Replacements in a minibinder against an ArsR family regulator

The target was an ArsR family transcriptional regulator from Anaerolineae, possibly just one domain of it: MPSQPFPAMWVRAALVAQALAHPMRLALLEAIGDQGAYVMDLVQALARPQPHISRQLAVLREAGLVTTERRGTYIHYRLAEGVPELLAALGGVAEALPPQVGSGPEGPEAGPPRRW

The starting binder, 67 residues long, was: SVDWDALSDDEFRVELFARIFRALENGDDDELDRLTREGAETMARRFGYLEMIVFLAIVAFLRKRAQ

All structures and binding outcomes here are computed predictions, with no experimental measurements behind them.

1. The I58Q mutant was predicted to fall far short of the baseline, at this point the starting design. I58, on the binder's third helix, had rested against target V16 and A17, and with glutamine the complex could not be modelled reliably. The likely problem was burying a polar amide against side chains that offer it no hydrogen bonds.

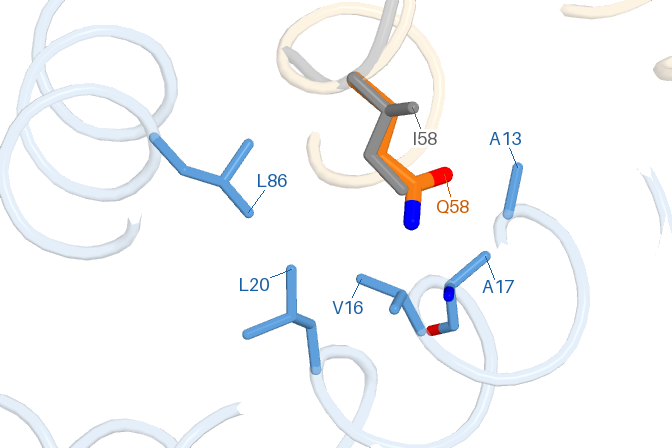
I58Q laid onto the earlier design's pose near target A13, V16, A17, L20 and L86, with the old side chain gray, the new one orange and target residues blue. Dashes in these pictures mark polar contacts in a single prediction; the description keeps to bonds found in a majority of the models.

2. The D33F mutant came out as a weaker predicted binder than the baseline. Position 33 sits on the binder's second helix, and neither aspartate nor phenylalanine kept up any contact with the target, so the interface did not explain the loss.

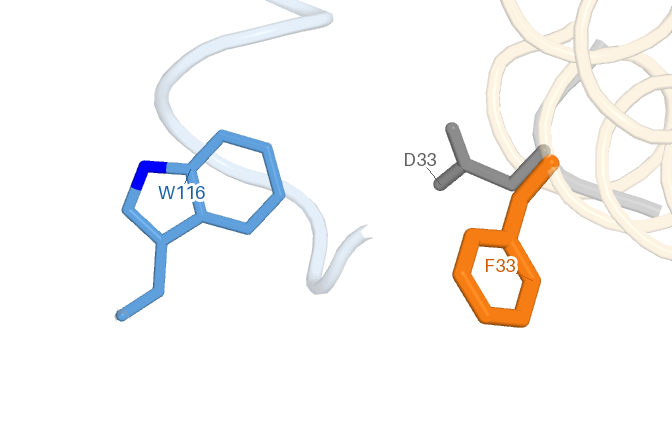
D33F, shown with target W116.

3. The D33Y mutant was predicted to bind the target much worse. Although the original aspartate had no lasting contact to lose, tyrosine left the binder's placement uncertain. Both aromatic replacements removed a negative charge and added bulk, which may have affected the binder itself, but that is a guess.

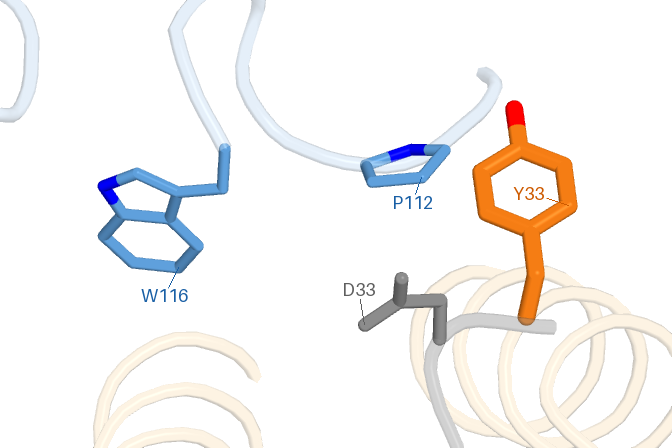
D33Y, shown with target P112 and W116.

4. With A18G, modelled binding underperformed the baseline by a wide margin. A18, on the binder's first helix, had sat against target W10, whereas glycine only grazed it. Removing the methyl group probably left a gap beside the indole ring, and glycine also tends to destabilize helices.

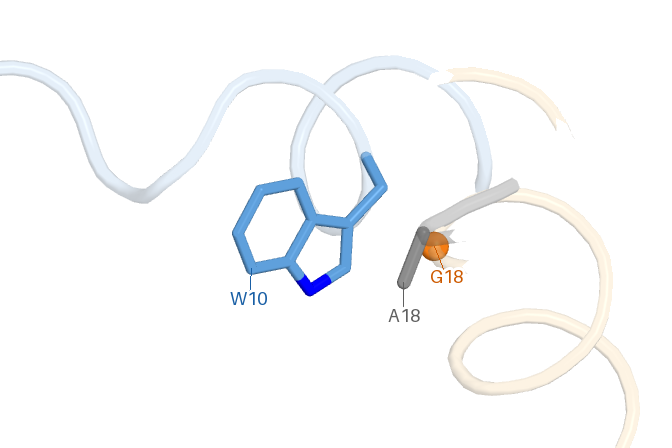
A18G beside target W10.

5. The L50K mutant was a far weaker binder than the baseline in the prediction. L50, on the binder's third helix, had nestled among target A21, H22, P23 and L26, and lysine gave no dependable binding arrangement. This largely nonpolar patch has no acidic side chain, so it probably could not compensate for burying a positive charge.

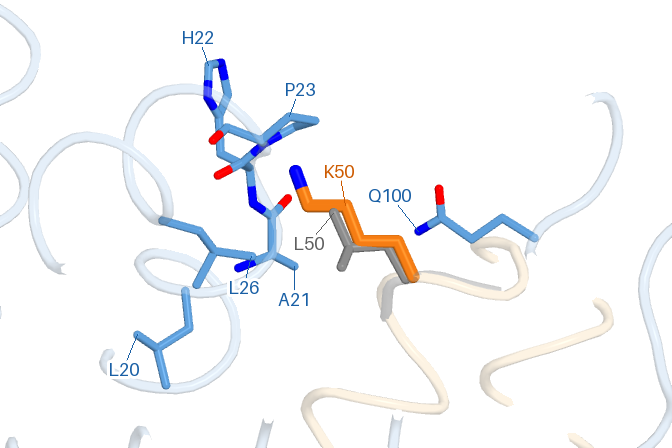
L50K laid onto the earlier design's pose, with target L20, A21, H22, P23, L26 and Q100.

6. The F21T mutant was expected to bind much worse. The ring of F21, on the binder's first helix, had covered target M9, W10 and A13, and with threonine no trustworthy complex emerged. A short, polar side chain presumably could not replace that broad hydrophobic face.

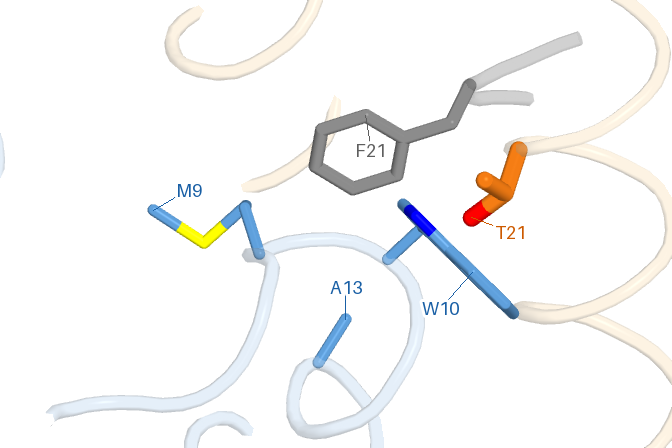
F21T with target M9, W10 and A13.

7. Predicted binding of the F17M/L50M mutant was far below the baseline. Binder F17, on the first helix, had spanned target W10, A13, A14 and A17, while L50 had occupied the patch around target P23. The mutant's position on the target was unresolved. Methionine is hydrophobic but more flexible and differently shaped, so fit may have suffered, though neither replacement could be blamed individually.

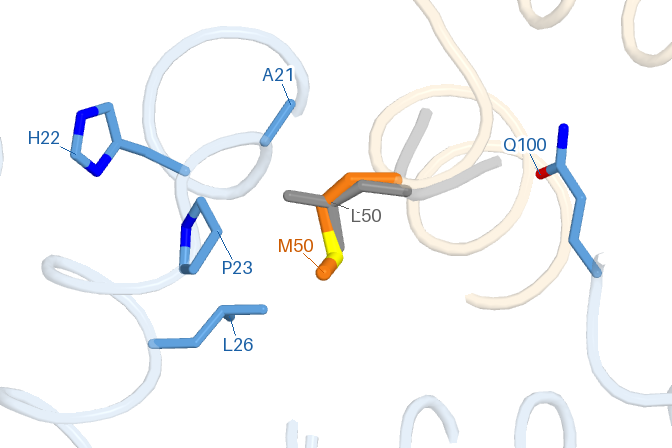
L50M with target A21, H22, P23, L26 and Q100.

8. The L50F/F61Y mutant was computed to be a much weaker binder than the baseline. F61, farther along the binder's third helix than L50, had lain against target G82, E85 and L86. Again there was no reliable complex to inspect. A ring could have crowded the patch around target P23, or the added hydroxyl at 61 could have been poorly accommodated, and the pairing left this open.

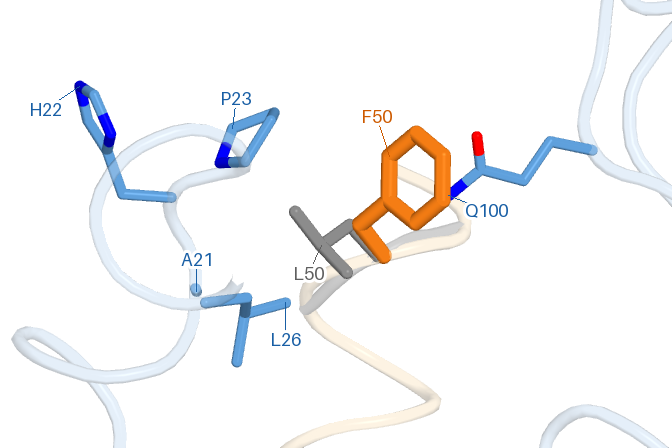
L50F laid onto the earlier design's pose, with target A21, H22, P23, L26 and Q100.

9. The L56I/I58L mutant was predicted to bind the target worse. On the binder's third helix, isoleucine at 56 kept the contact with target V93 but lost W116. Leucine at 58 kept target V16 and A17 and also reached A13 and L86. The lost tryptophan contact or isoleucine's branching near the backbone may have outweighed that wider reach, but the two effects were not separated.

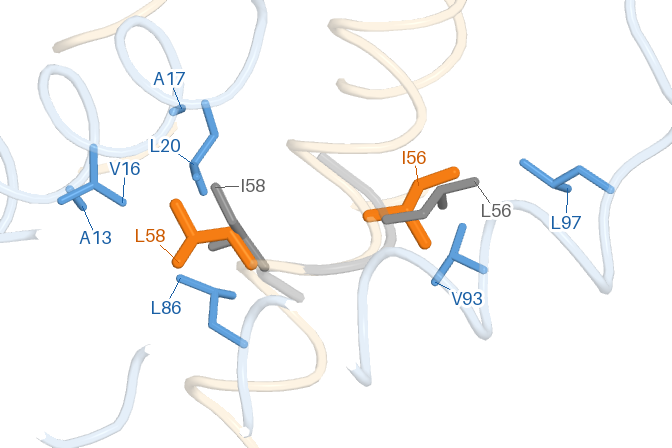
I58L and L56I with target A13, V16, A17, L20, L86, V93 and L97.

10. The Y49R/I58L mutant outperformed the baseline in predicted binding, and both replacements were carried into the new baseline. Like tyrosine, arginine at binder position 49, on the third helix, lay along target L97 and Q100 and hydrogen-bonded to the P98 backbone. Its long chain and donor groups plausibly suited that loop. L58 again added target A13 and L86 to its contacts, but neither replacement was tested alone, so the gain belonged to the pair.

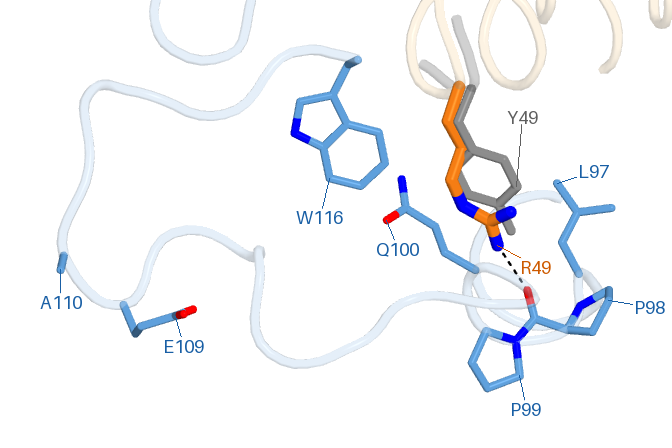
Y49R with target L97, P98, P99, Q100, E109, A110 and W116.

11. The E51P mutant was a far weaker predicted binder than the new baseline. Both glutamate and proline touched target A21, so the contacts did not account for the drop. Proline lacks a backbone NH and restricts backbone geometry, and it may have disturbed the binder's third helix right beside L50.

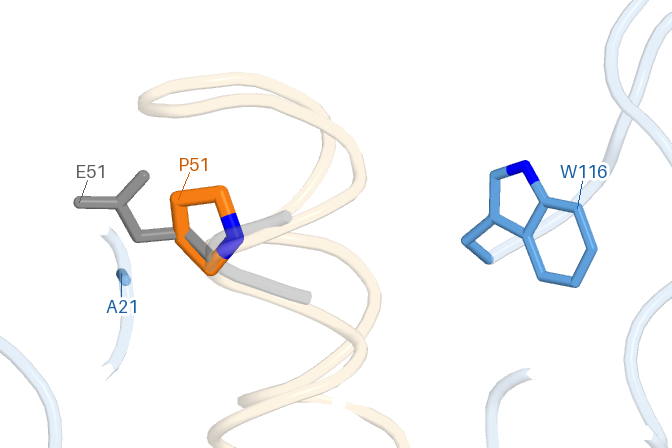
E51P with target A21 and W116.

12. The K64M mutant bound much worse in the model. K64, late in the binder's third helix, had formed a salt bridge with target E85, while methionine found no stable partner. Binder R65 also lost its salt bridge to target E81, L58 lost target V16, and F61 lost target G82, although A57 gained target V93. Removing the charge seemed to have shifted how this end of the helix sat.

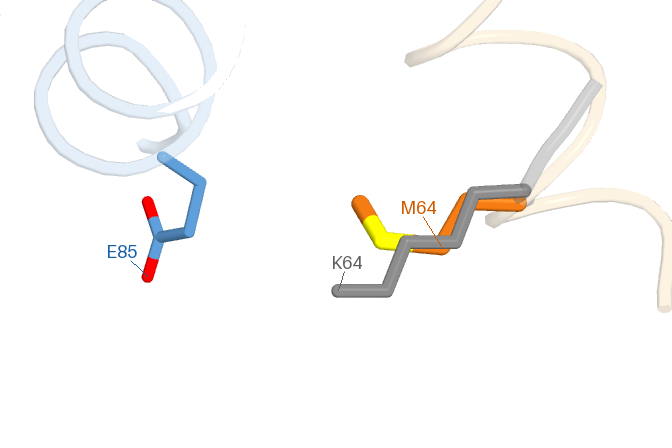
K64M with target E85.

13. Computed binding of the E51Q/L58F mutant trailed the baseline badly. Binder E51 had touched target A21, and L58 had fitted among target A13, V16, A17 and L86. The mutant could not be placed with confidence. Phenylalanine may have been too bulky there, but the charge at 51 was removed at the same time, so the cause stayed uncertain.

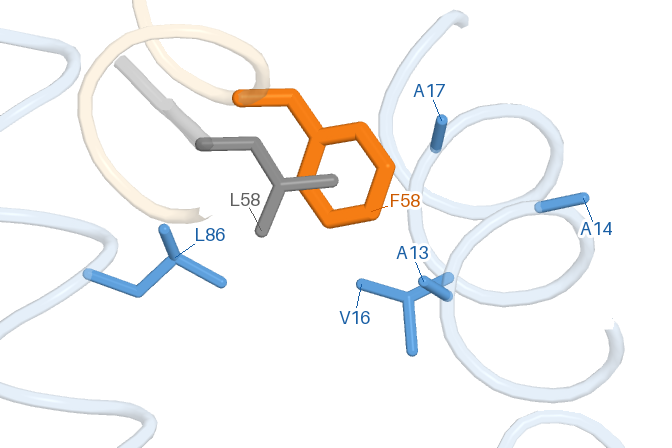
L58F with target A13, A14, V16, A17 and L86.

14. The R13Y mutant was a stronger predicted binder than the baseline and replaced it. Arginine, on the binder's first helix, had contacted only target Q18. Tyrosine kept that contact and extended over target A14 and A17. Small alanine side chains leave a shallow nonpolar surface, which a flat ring probably covered better than a flexible, charged chain.

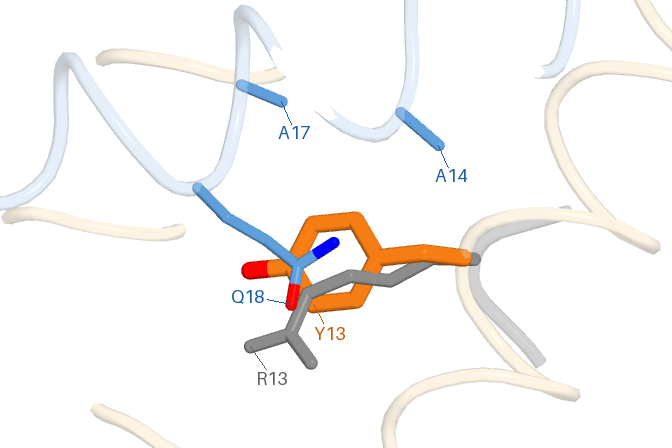
R13Y with target A14, A17 and Q18.

15. The V14Y/R49V mutant was predicted to bind much worse. V14, on the binder's first helix, had only brushed target W10, V11 and A14, and tyrosine made fuller contact with W10 and A14. Valine at 49, however, lost the hydrogen bond to target P98 and the contact with Q100, and binder R65 lost its salt bridge to target E81. Letting go of the loop was a plausible cause, though tyrosine could also have contributed.

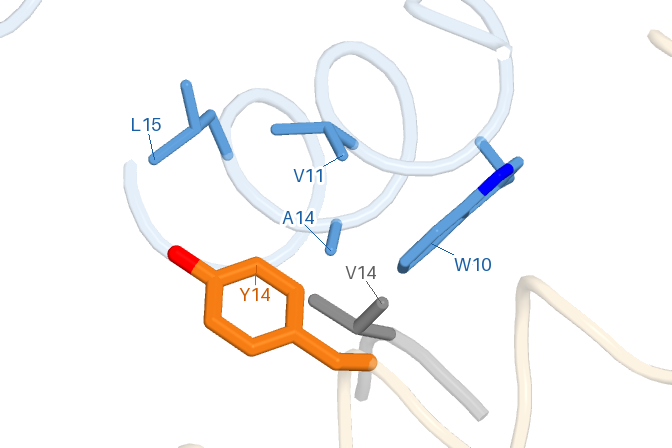
V14Y with target W10, V11, A14 and L15.

16. With I53R, predicted binding fell far behind the baseline. I53, on the binder's third helix, had leaned on target V93 and L97, and arginine yielded no credible docked structure. As with lysine at 50, the likely cost was forcing a charge against a hydrophobic surface.

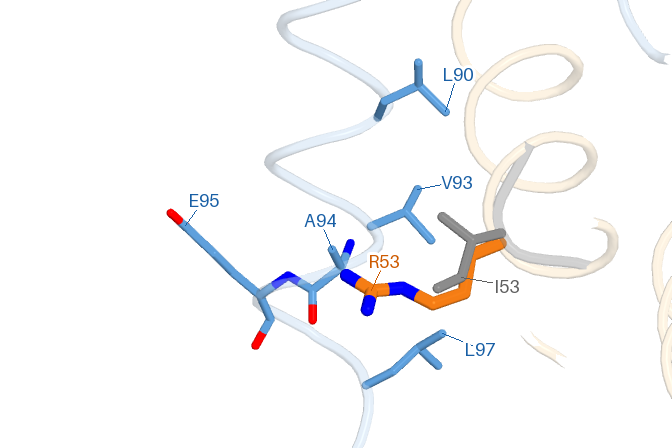
I53R laid onto the earlier design's pose, with target L90, V93, A94, E95 and L97.

17. The L58V mutant was about level with the baseline in predicted binding, and leucine was retained. Valine touched only target A17, giving up A13, V16 and L86. Leucine's extra reach therefore seemed dispensable in this background. Set beside the glutamine result, this suggested that nonpolar character mattered more at binder position 58 than filling all the space.

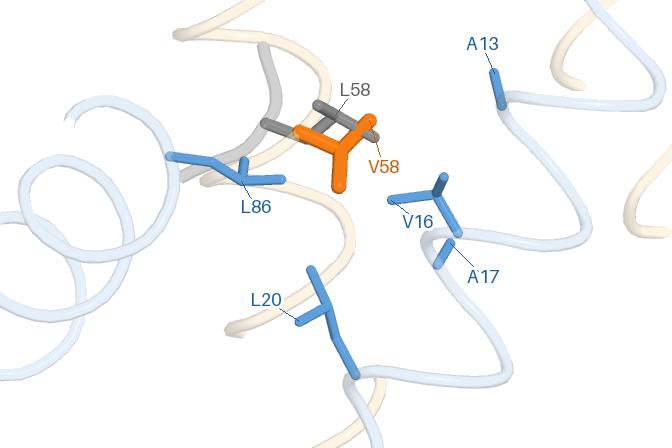
L58V with target A13, V16, A17, L20 and L86.

18. The A57E mutant was expected to bind the target far worse. A57, on the binder's third helix, had sat against target A89 and L90, and glutamate kept only L90. Binder L56 also lost target V93, and R49 lost both target Q100 and its hydrogen bond to P98. A larger, charged side chain probably pried apart closely spaced helices.

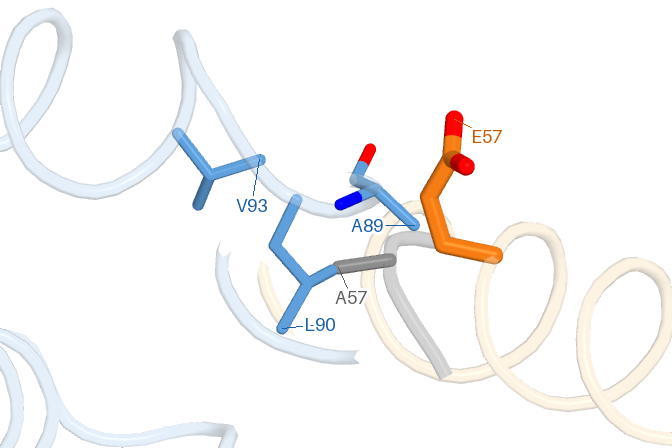
A57E with target A89, L90 and V93.

19. Modelled binding of the F21M/L50Q mutant was far poorer than the baseline. Binder F21 had covered target M9, W10 and A13, and L50 had contacted target A21, H22 and P23. No well-defined complex was obtained. Losing the ring at one site and adding polarity at the other could each have hurt, and their shares could not be told apart.

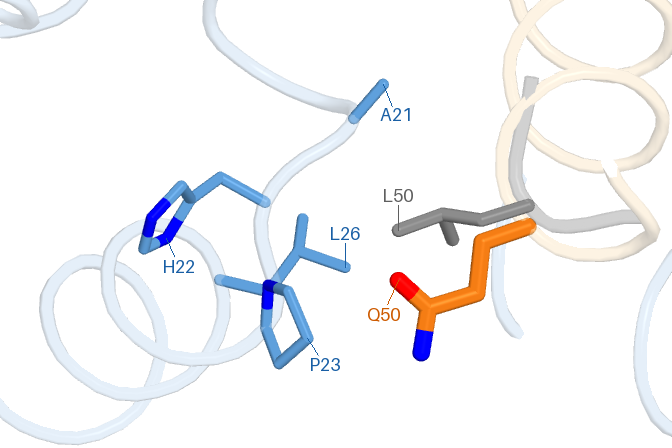
L50Q with target A21, H22, P23 and L26.

The best design overall was the one from mutant 14, carrying R13Y, Y49R and I58L. It was predicted to bind far better than the start, with a confidently modelled interface, and its sequence was: SVDWDALSDDEFYVELFARIFRALENGDDDELDRLTREGAETMARRFGRLEMIVFLALVAFLRKRAQ

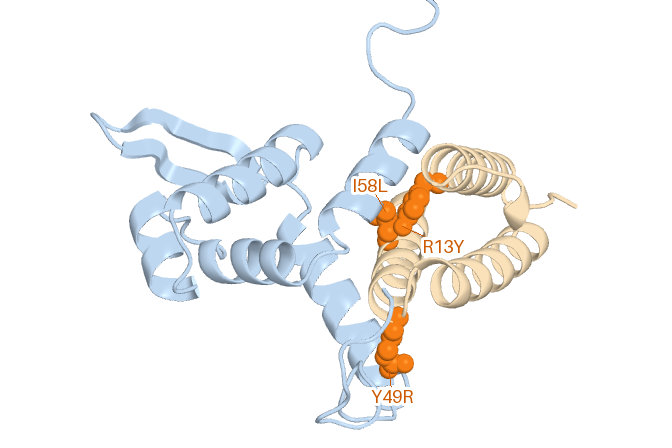
The whole final complex, with the target pale blue, the binder pale orange and side chains that differ from the start as orange spheres.

For this target, the predictions favored a mostly hydrophobic face built from the binder's first and third helices. On the first, that meant aromatics at 13, 17 and 21 over the target surface from M9 to Q18, with alanine at 18 against target W10. The evidence was direct for 13, 18 and 21, while 17 was only changed as part of a pair.

On the third helix, they favored leucine at 50 by target P23, isoleucine at 53 by target V93 and L97, a small alanine at 57, and a modest aliphatic residue such as leucine or valine at 58. Binder V54, L56 and F61 completed that face but were never varied alone. Polar contacts belonged at the edges: a long hydrogen-bonding side chain at 49 for the target's P98 backbone, and positive charges at 64 and 65 near target E85 and E81.

The predictions argued against charged or polar residues in the hydrophobic center, glycine at 18, proline at 51 and methionine in place of K64. They also disfavored aromatics at binder position 33, even though it made no lasting contact with the target.